# Reading a nanobody interface on a DcrB-related protein

A tryptophan, with its broad ring and hydrogen-bonding nitrogen, is the most distinctive residue of this site on a DcrB-related protein from Morganellaceae. It sits in a helix, and the surrounding site also takes in strands and loops.

The target sequence, which may be one domain of the protein: MSRDDKPADETFDDYVARQKQLLQRSLKDWQLLEEKPSVLGLDGIHGYLISSRYRPNKKQQVYQIQAVYPFSDTQTLIFTMSSPNAFNDEQWAWMNTLLLSFQPRG

The starting nanobody (VHH): QVQLVESGGGLVQPGGSLRLSCAASGFTFSSYDMTWVRQAPGKGPEWIAVISTEGYILRTDSTKGRFTISRDNAKNTLYLQMTSLKPEDTALYYCAKHRKFSIYPDYRGPGTQVTVSS

All structures here are computed rather than measured, so every effect on binding is a prediction too. Each mutant is compared with the reference, meaning the best design so far. Residues are numbered sequentially along each chain, not by an antibody scheme, and CDR1, CDR2 and CDR3 are the binder's variable loops.

## Across the binder's three loops

What does S52A, which removes a hydroxyl from CDR2, do?

Result: It is predicted to diminish binding. Neither the start nor the mutant is placed reliably on the target, so contacts cannot explain the difference.

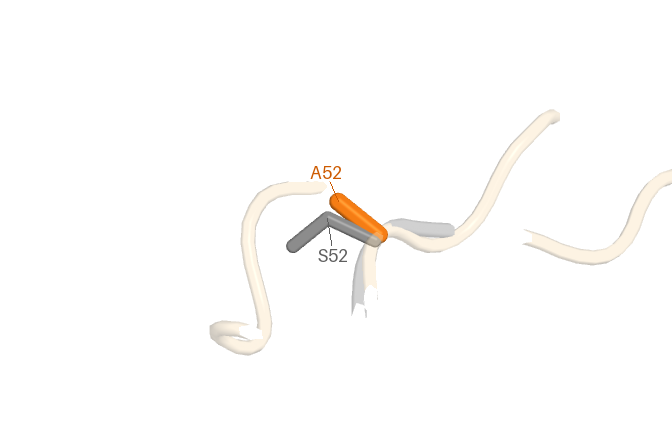
S52A is shown as an overlay, old side chain gray and new orange, with no target residue (blue in other close-ups) near enough to draw. The close-ups each come from a single predicted structure, whose polar contacts are dashed; the discussion ignores those that don't recur across predictions.

How does E54D, a shorter acid in CDR2, fare?

Result: The calculation disfavors it. The edit keeps the negative charge and draws it closer to the backbone, but with both poses uncertain, no target partner can be named.

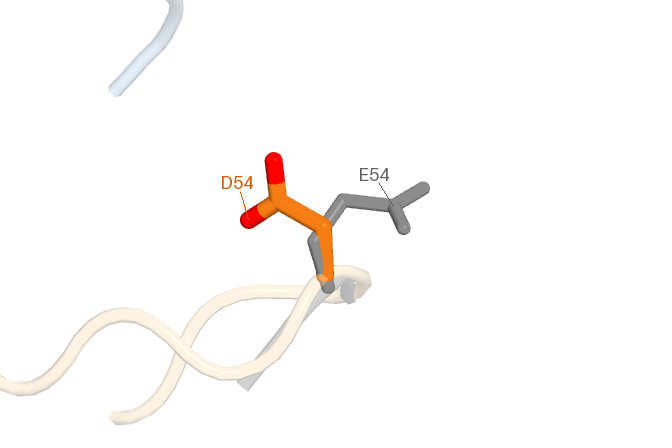
E54D is shown as an overlay, with no target residue near enough to draw.

What about S52M, which puts a long, flexible side chain in CDR2?

Result: Predicted binding diminishes. Serine thus ranks above both a smaller and a larger nonpolar residue, although there is no dependable pose to show why.

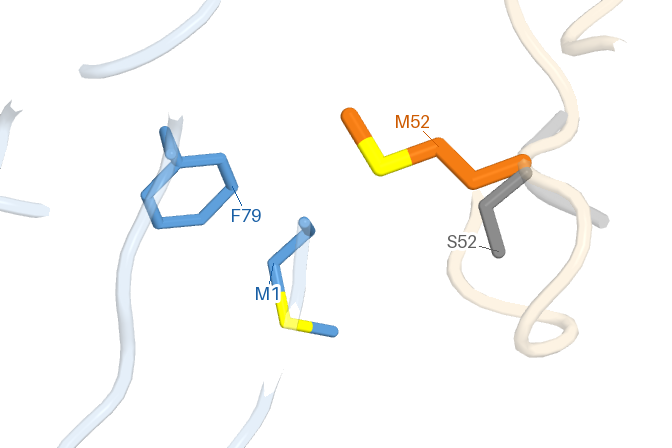
S52M is shown as an overlay with target M1 and F79.

What follows from Y104F in CDR3?

Result: This mutant is disfavored by the calculation. Phenylalanine keeps the aromatic ring and drops its hydroxyl, but where either ring meets the target is unresolved.

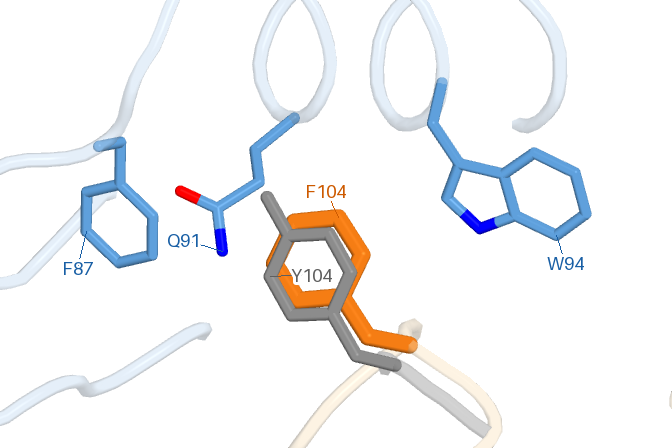
Y104F is shown as an overlay with target F87, Q91 and W94.

How does D33S, which removes a charge from CDR1, compare?

Result: It is expected to diminish binding. Serine can still form hydrogen bonds, but it is shorter than aspartate and neutral. The uncertain poses cannot tell us which difference matters.

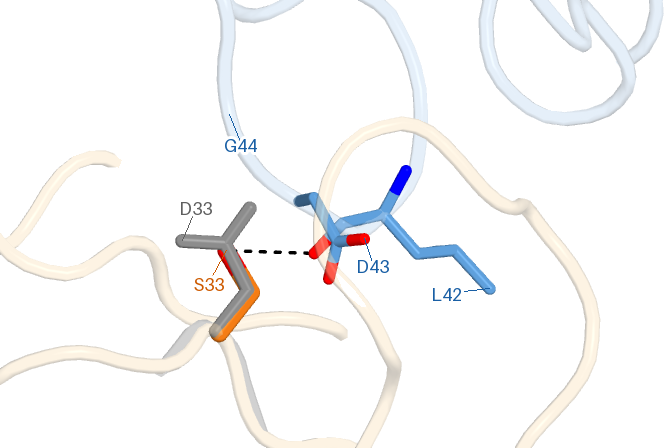
D33S is shown as an overlay with target L42, D43 and G44.

What does D33I, a branched hydrocarbon at that position, do?

Result: The calculation disfavors it, again without a trustworthy pose. Since both a polar and a nonpolar replacement rank lower, the carboxylate itself may be useful.

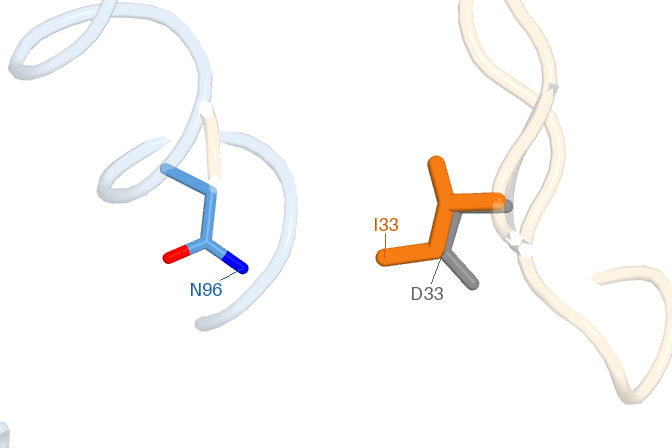
D33I is shown as an overlay with target N96.

What happens when R59K exchanges basic residues in CDR2?

Result: Binding is predicted to diminish. Lysine keeps the charge but lacks arginine's flat, hydrogen-bonding head. Neither pose is secure enough to tie that to a contact, and the start remains the reference.

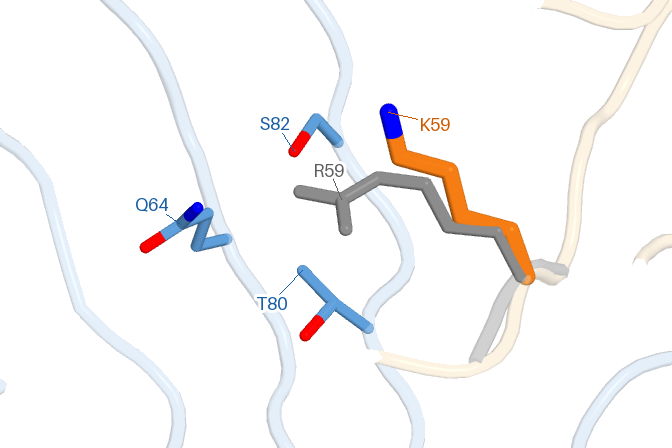
R59K is shown with target Q64, T80 and S82.

How does Y104N, a small amide in place of a CDR3 ring, fare?

Result: It is predicted to boost binding and becomes the reference. The binder now has a credible position on the target, with its N104 just grazing target S101 and Q103. Such light contact suggests that removing the ring may matter more than anything asparagine adds.

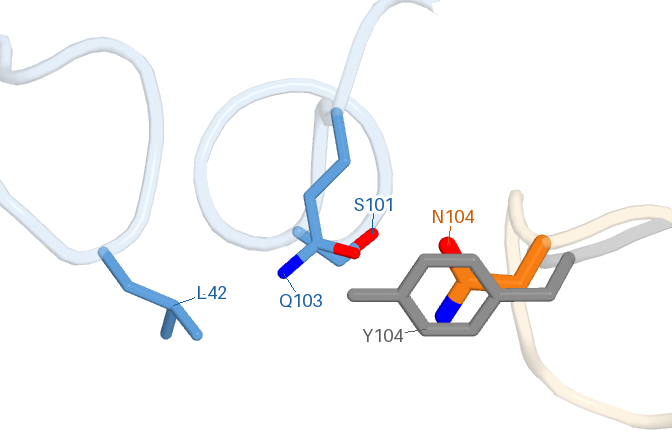
Y104N is shown with target L42, S101 and Q103.

## CDR2 and the surface around target W94

What does Y56W, a larger aromatic residue in CDR2, do?

Result: The calculation favors it, and it is carried forward with Y104N. Binder Y56 lies against target M81, E90, Q91 and W94 and forms a hydrogen bond to E90. W56 keeps those neighbors and gives up the bond. Its broader ring plausibly covers the methionine, the tryptophan and the carbon stems of the polar residues well enough to outweigh that loss.

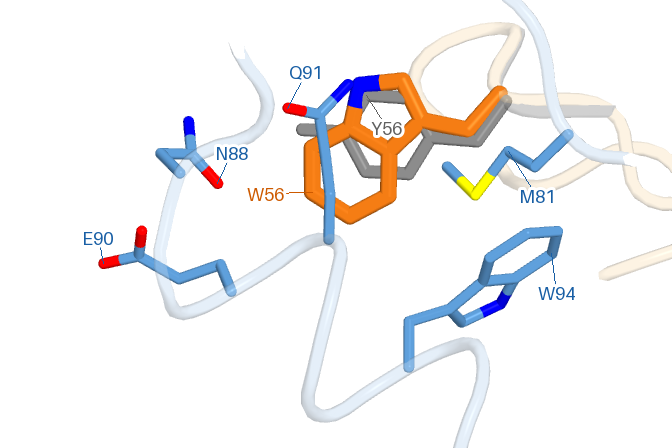
Y56W is shown with target M81, N88, E90, Q91 and W94.

How does S52A behave in this background?

Result: It is predicted to diminish binding sharply. Binder S52 rests against target W94 in the reference, whereas the alanine mutant cannot be placed reliably. Together with the methionine result, this suggests a need for a small, polar residue. The hydroxyl might help shape CDR2, although the contacts do not establish that.

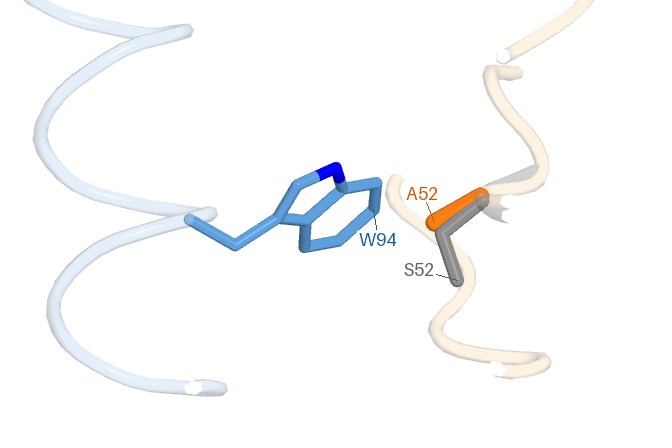
S52A is shown as an overlay with target W94.

## CDR3 and the target from T97 to Q103

What comes of H98G, which removes a side chain near the base of CDR3?

Result: Predicted binding gets a boost, and the edit joins Y104N and Y56W in the reference. Neither histidine nor glycine makes lasting contact with the target, and the changes appear elsewhere.

Binder F101 now leans on target T97, and binder N104 gains a hydrogen bond to the backbone of target S101, while binder I103 stops packing against that serine. In the framework, binder T60 gains packing with target S2 and loses it with target F79. Glycine's small size and backbone freedom may let the loop, and with it the binder, settle differently.

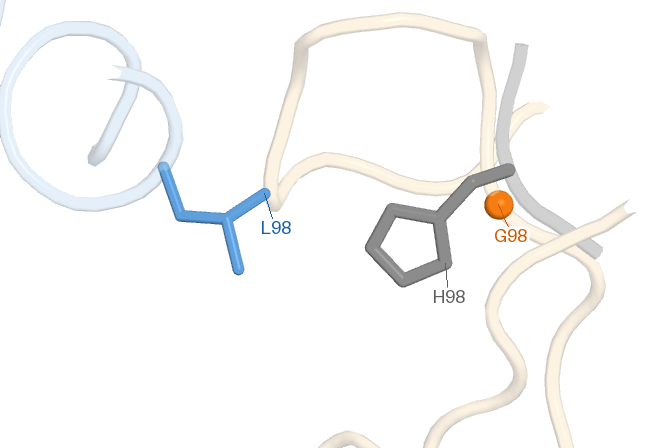
H98G is shown with target L98.

What does stripping a CDR3 ring with F101G do?

Result: Predicted binding is about unchanged, and the reference stays. Binder F101 presses against target T97, which glycine only brushes. That packing apparently adds little overall, so a visible contact need not be an important one.

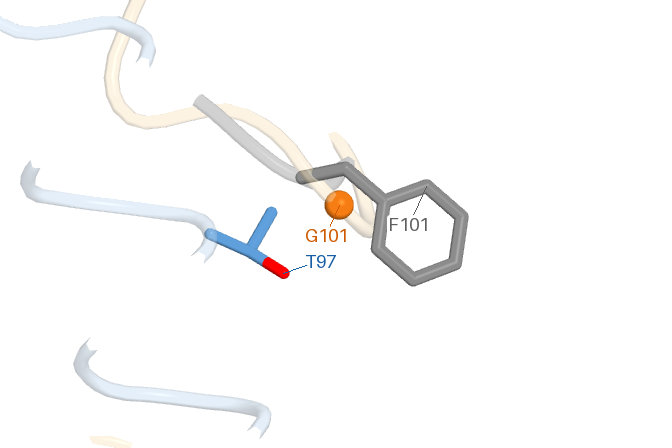
F101G is shown with target T97.

And F101Y, which adds a hydroxyl to the ring?

Result: The calculation is largely indifferent, so F101 is kept. Tyrosine makes only glancing contact with target T97, in place of phenylalanine's closer fit. With both glycine and tyrosine tolerated, the position seems permissive.

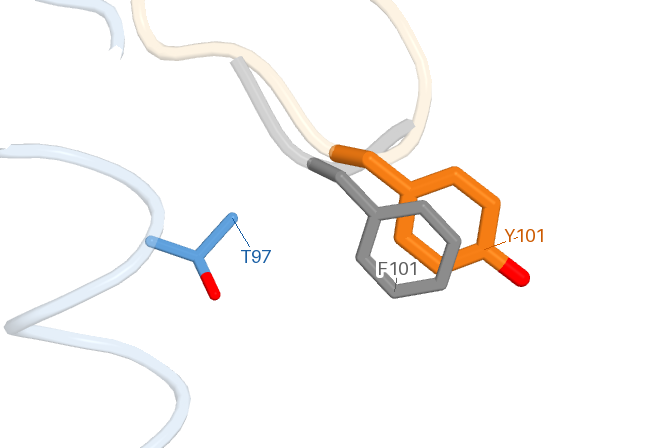
F101Y is shown with target T97.

How does N104K, a long and positively charged replacement in CDR3, compare?

Result: It leaves predicted binding about level and is not adopted. Binder N104 bonds to the backbone of target S101 and lies against target Q103, whereas lysine holds no persistent contact. Those interactions therefore appear dispensable.

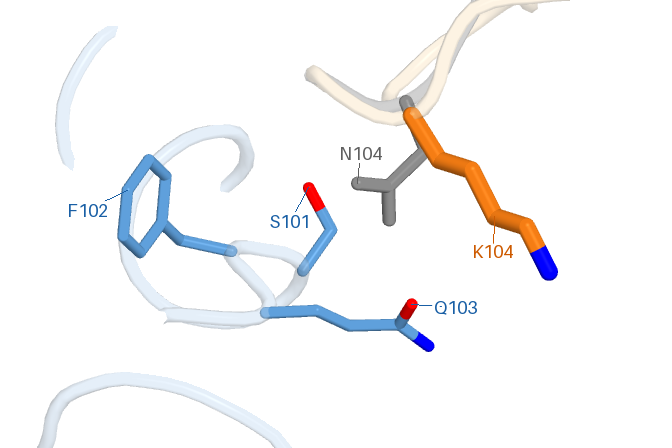
N104K is shown with target S101, F102 and Q103.

## Both loops along the helical surface

What happens with W56P in CDR2?

Result: The calculation strongly disfavors it. Binder W56 covers target M81, E90, Q91 and W94, but with proline the binder has no well-defined placement. Proline both removes the broad aromatic surface and restricts the backbone, and either effect could be responsible.

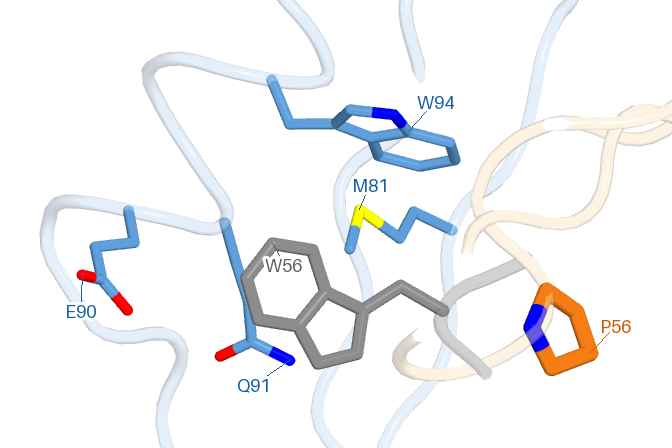
W56P is shown as an overlay with target M81, E90, Q91 and W94.

What does N104Y in CDR3 do to the present reference?

Result: It is predicted to diminish binding greatly. Tyrosine lies against target S101 and Q103 but lacks asparagine's hydrogen bond to the S101 backbone. The missing bond is unlikely to be the whole cause, because lysine loses it at no evident cost. A bulky, rigid ring may simply fit poorly here, which also agrees with phenylalanine's earlier showing.

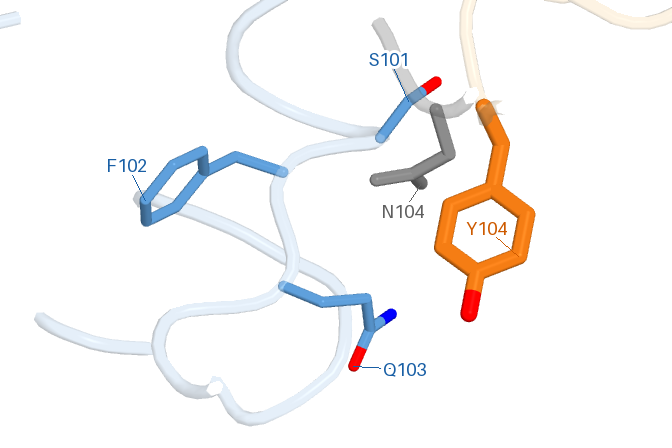
N104Y is shown with target S101, F102 and Q103.

How does I57L, which moves a side-chain branch in CDR2, fare?

Result: It is disfavored by the calculation. Both isomers merely skim target T80, M81, S82 and W94. Next door, however, binder L58 loses its packing with target L99, and binder R59 loses its packing with target T80. Isoleucine branches close to the backbone and suits extended conformations, so it may help hold these neighbors in place.

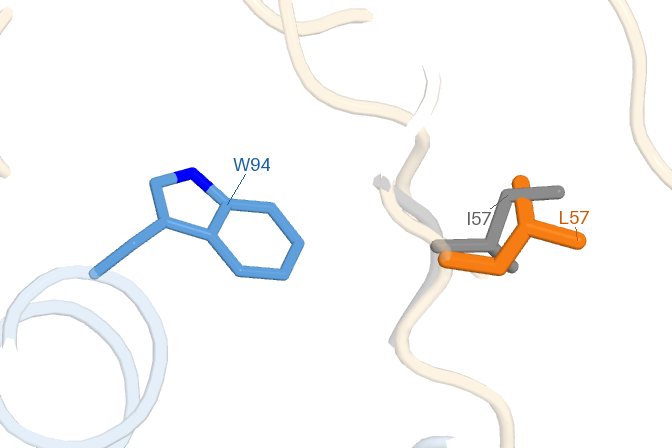
I57L is shown with target W94.

What about the same exchange in CDR3, I103L?

Result: Computed binding holds roughly steady, and I103 is retained. Either residue nestles against target L98 and F102, while its backbone forms a hydrogen bond to target S101. This nonpolar patch seems to accept both shapes.

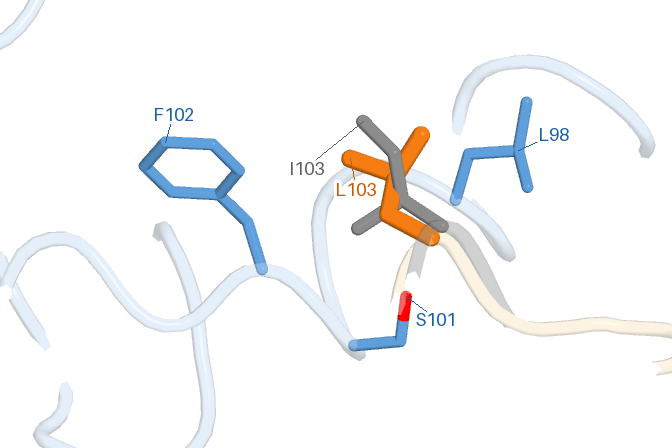
I103L is shown with target L98, S101 and F102.

## The whole interface

The highest-ranked design of the series carries Y56W, H98G and Y104N. The calculation favors it far above the start, although its modeled interface is only moderately certain.

Its sequence: QVQLVESGGGLVQPGGSLRLSCAASGFTFSSYDMTWVRQAPGKGPEWIAVISTEGWILRTDSTKGRFTISRDNAKNTLYLQMTSLKPEDTALYYCAKGRKFSINPDYRGPGTQVTVSS

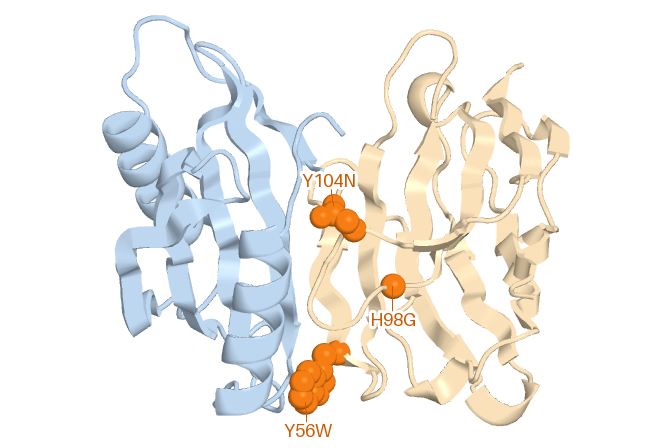
The final complex shows the target in pale blue and the binder in pale orange, with orange spheres marking Y56W, H98G and Y104N.

What, then, does this target want from a binder?

The predictions favor a close fit around target W94. Binder V50, S52, W56 and L58 gather against it, and binder D33 forms a hydrogen bond to it. Among the residues tried, the preferences are a broad aromatic ring at 56, a small polar serine at 52 and an aspartate at 33. The nonpolar L58 also reaches target F79, T80, M95 and L99, apparently supported by isoleucine at 57.

Beside this patch, the model pairs backbone with backbone: binder R59 with target T80, binder D61 with target I78, and binder W47 with target M1. Binder T60 and S62 add hydrogen bonds to target S2. Of these binder positions only 59 is varied, with arginine favored over lysine. That preference, like those for D33 and E54, comes from designs with uncertain poses.

In CDR3, the predictions favor glycine at 98 and accept isoleucine or leucine at 103, against target L98 and F102. Binder position 104 does best with a polar, nonaromatic residue such as asparagine or lysine, while 101 tolerates very different sizes. The choices that the predictions most strongly advise against are proline at 56, alanine at 52 and tyrosine at 104.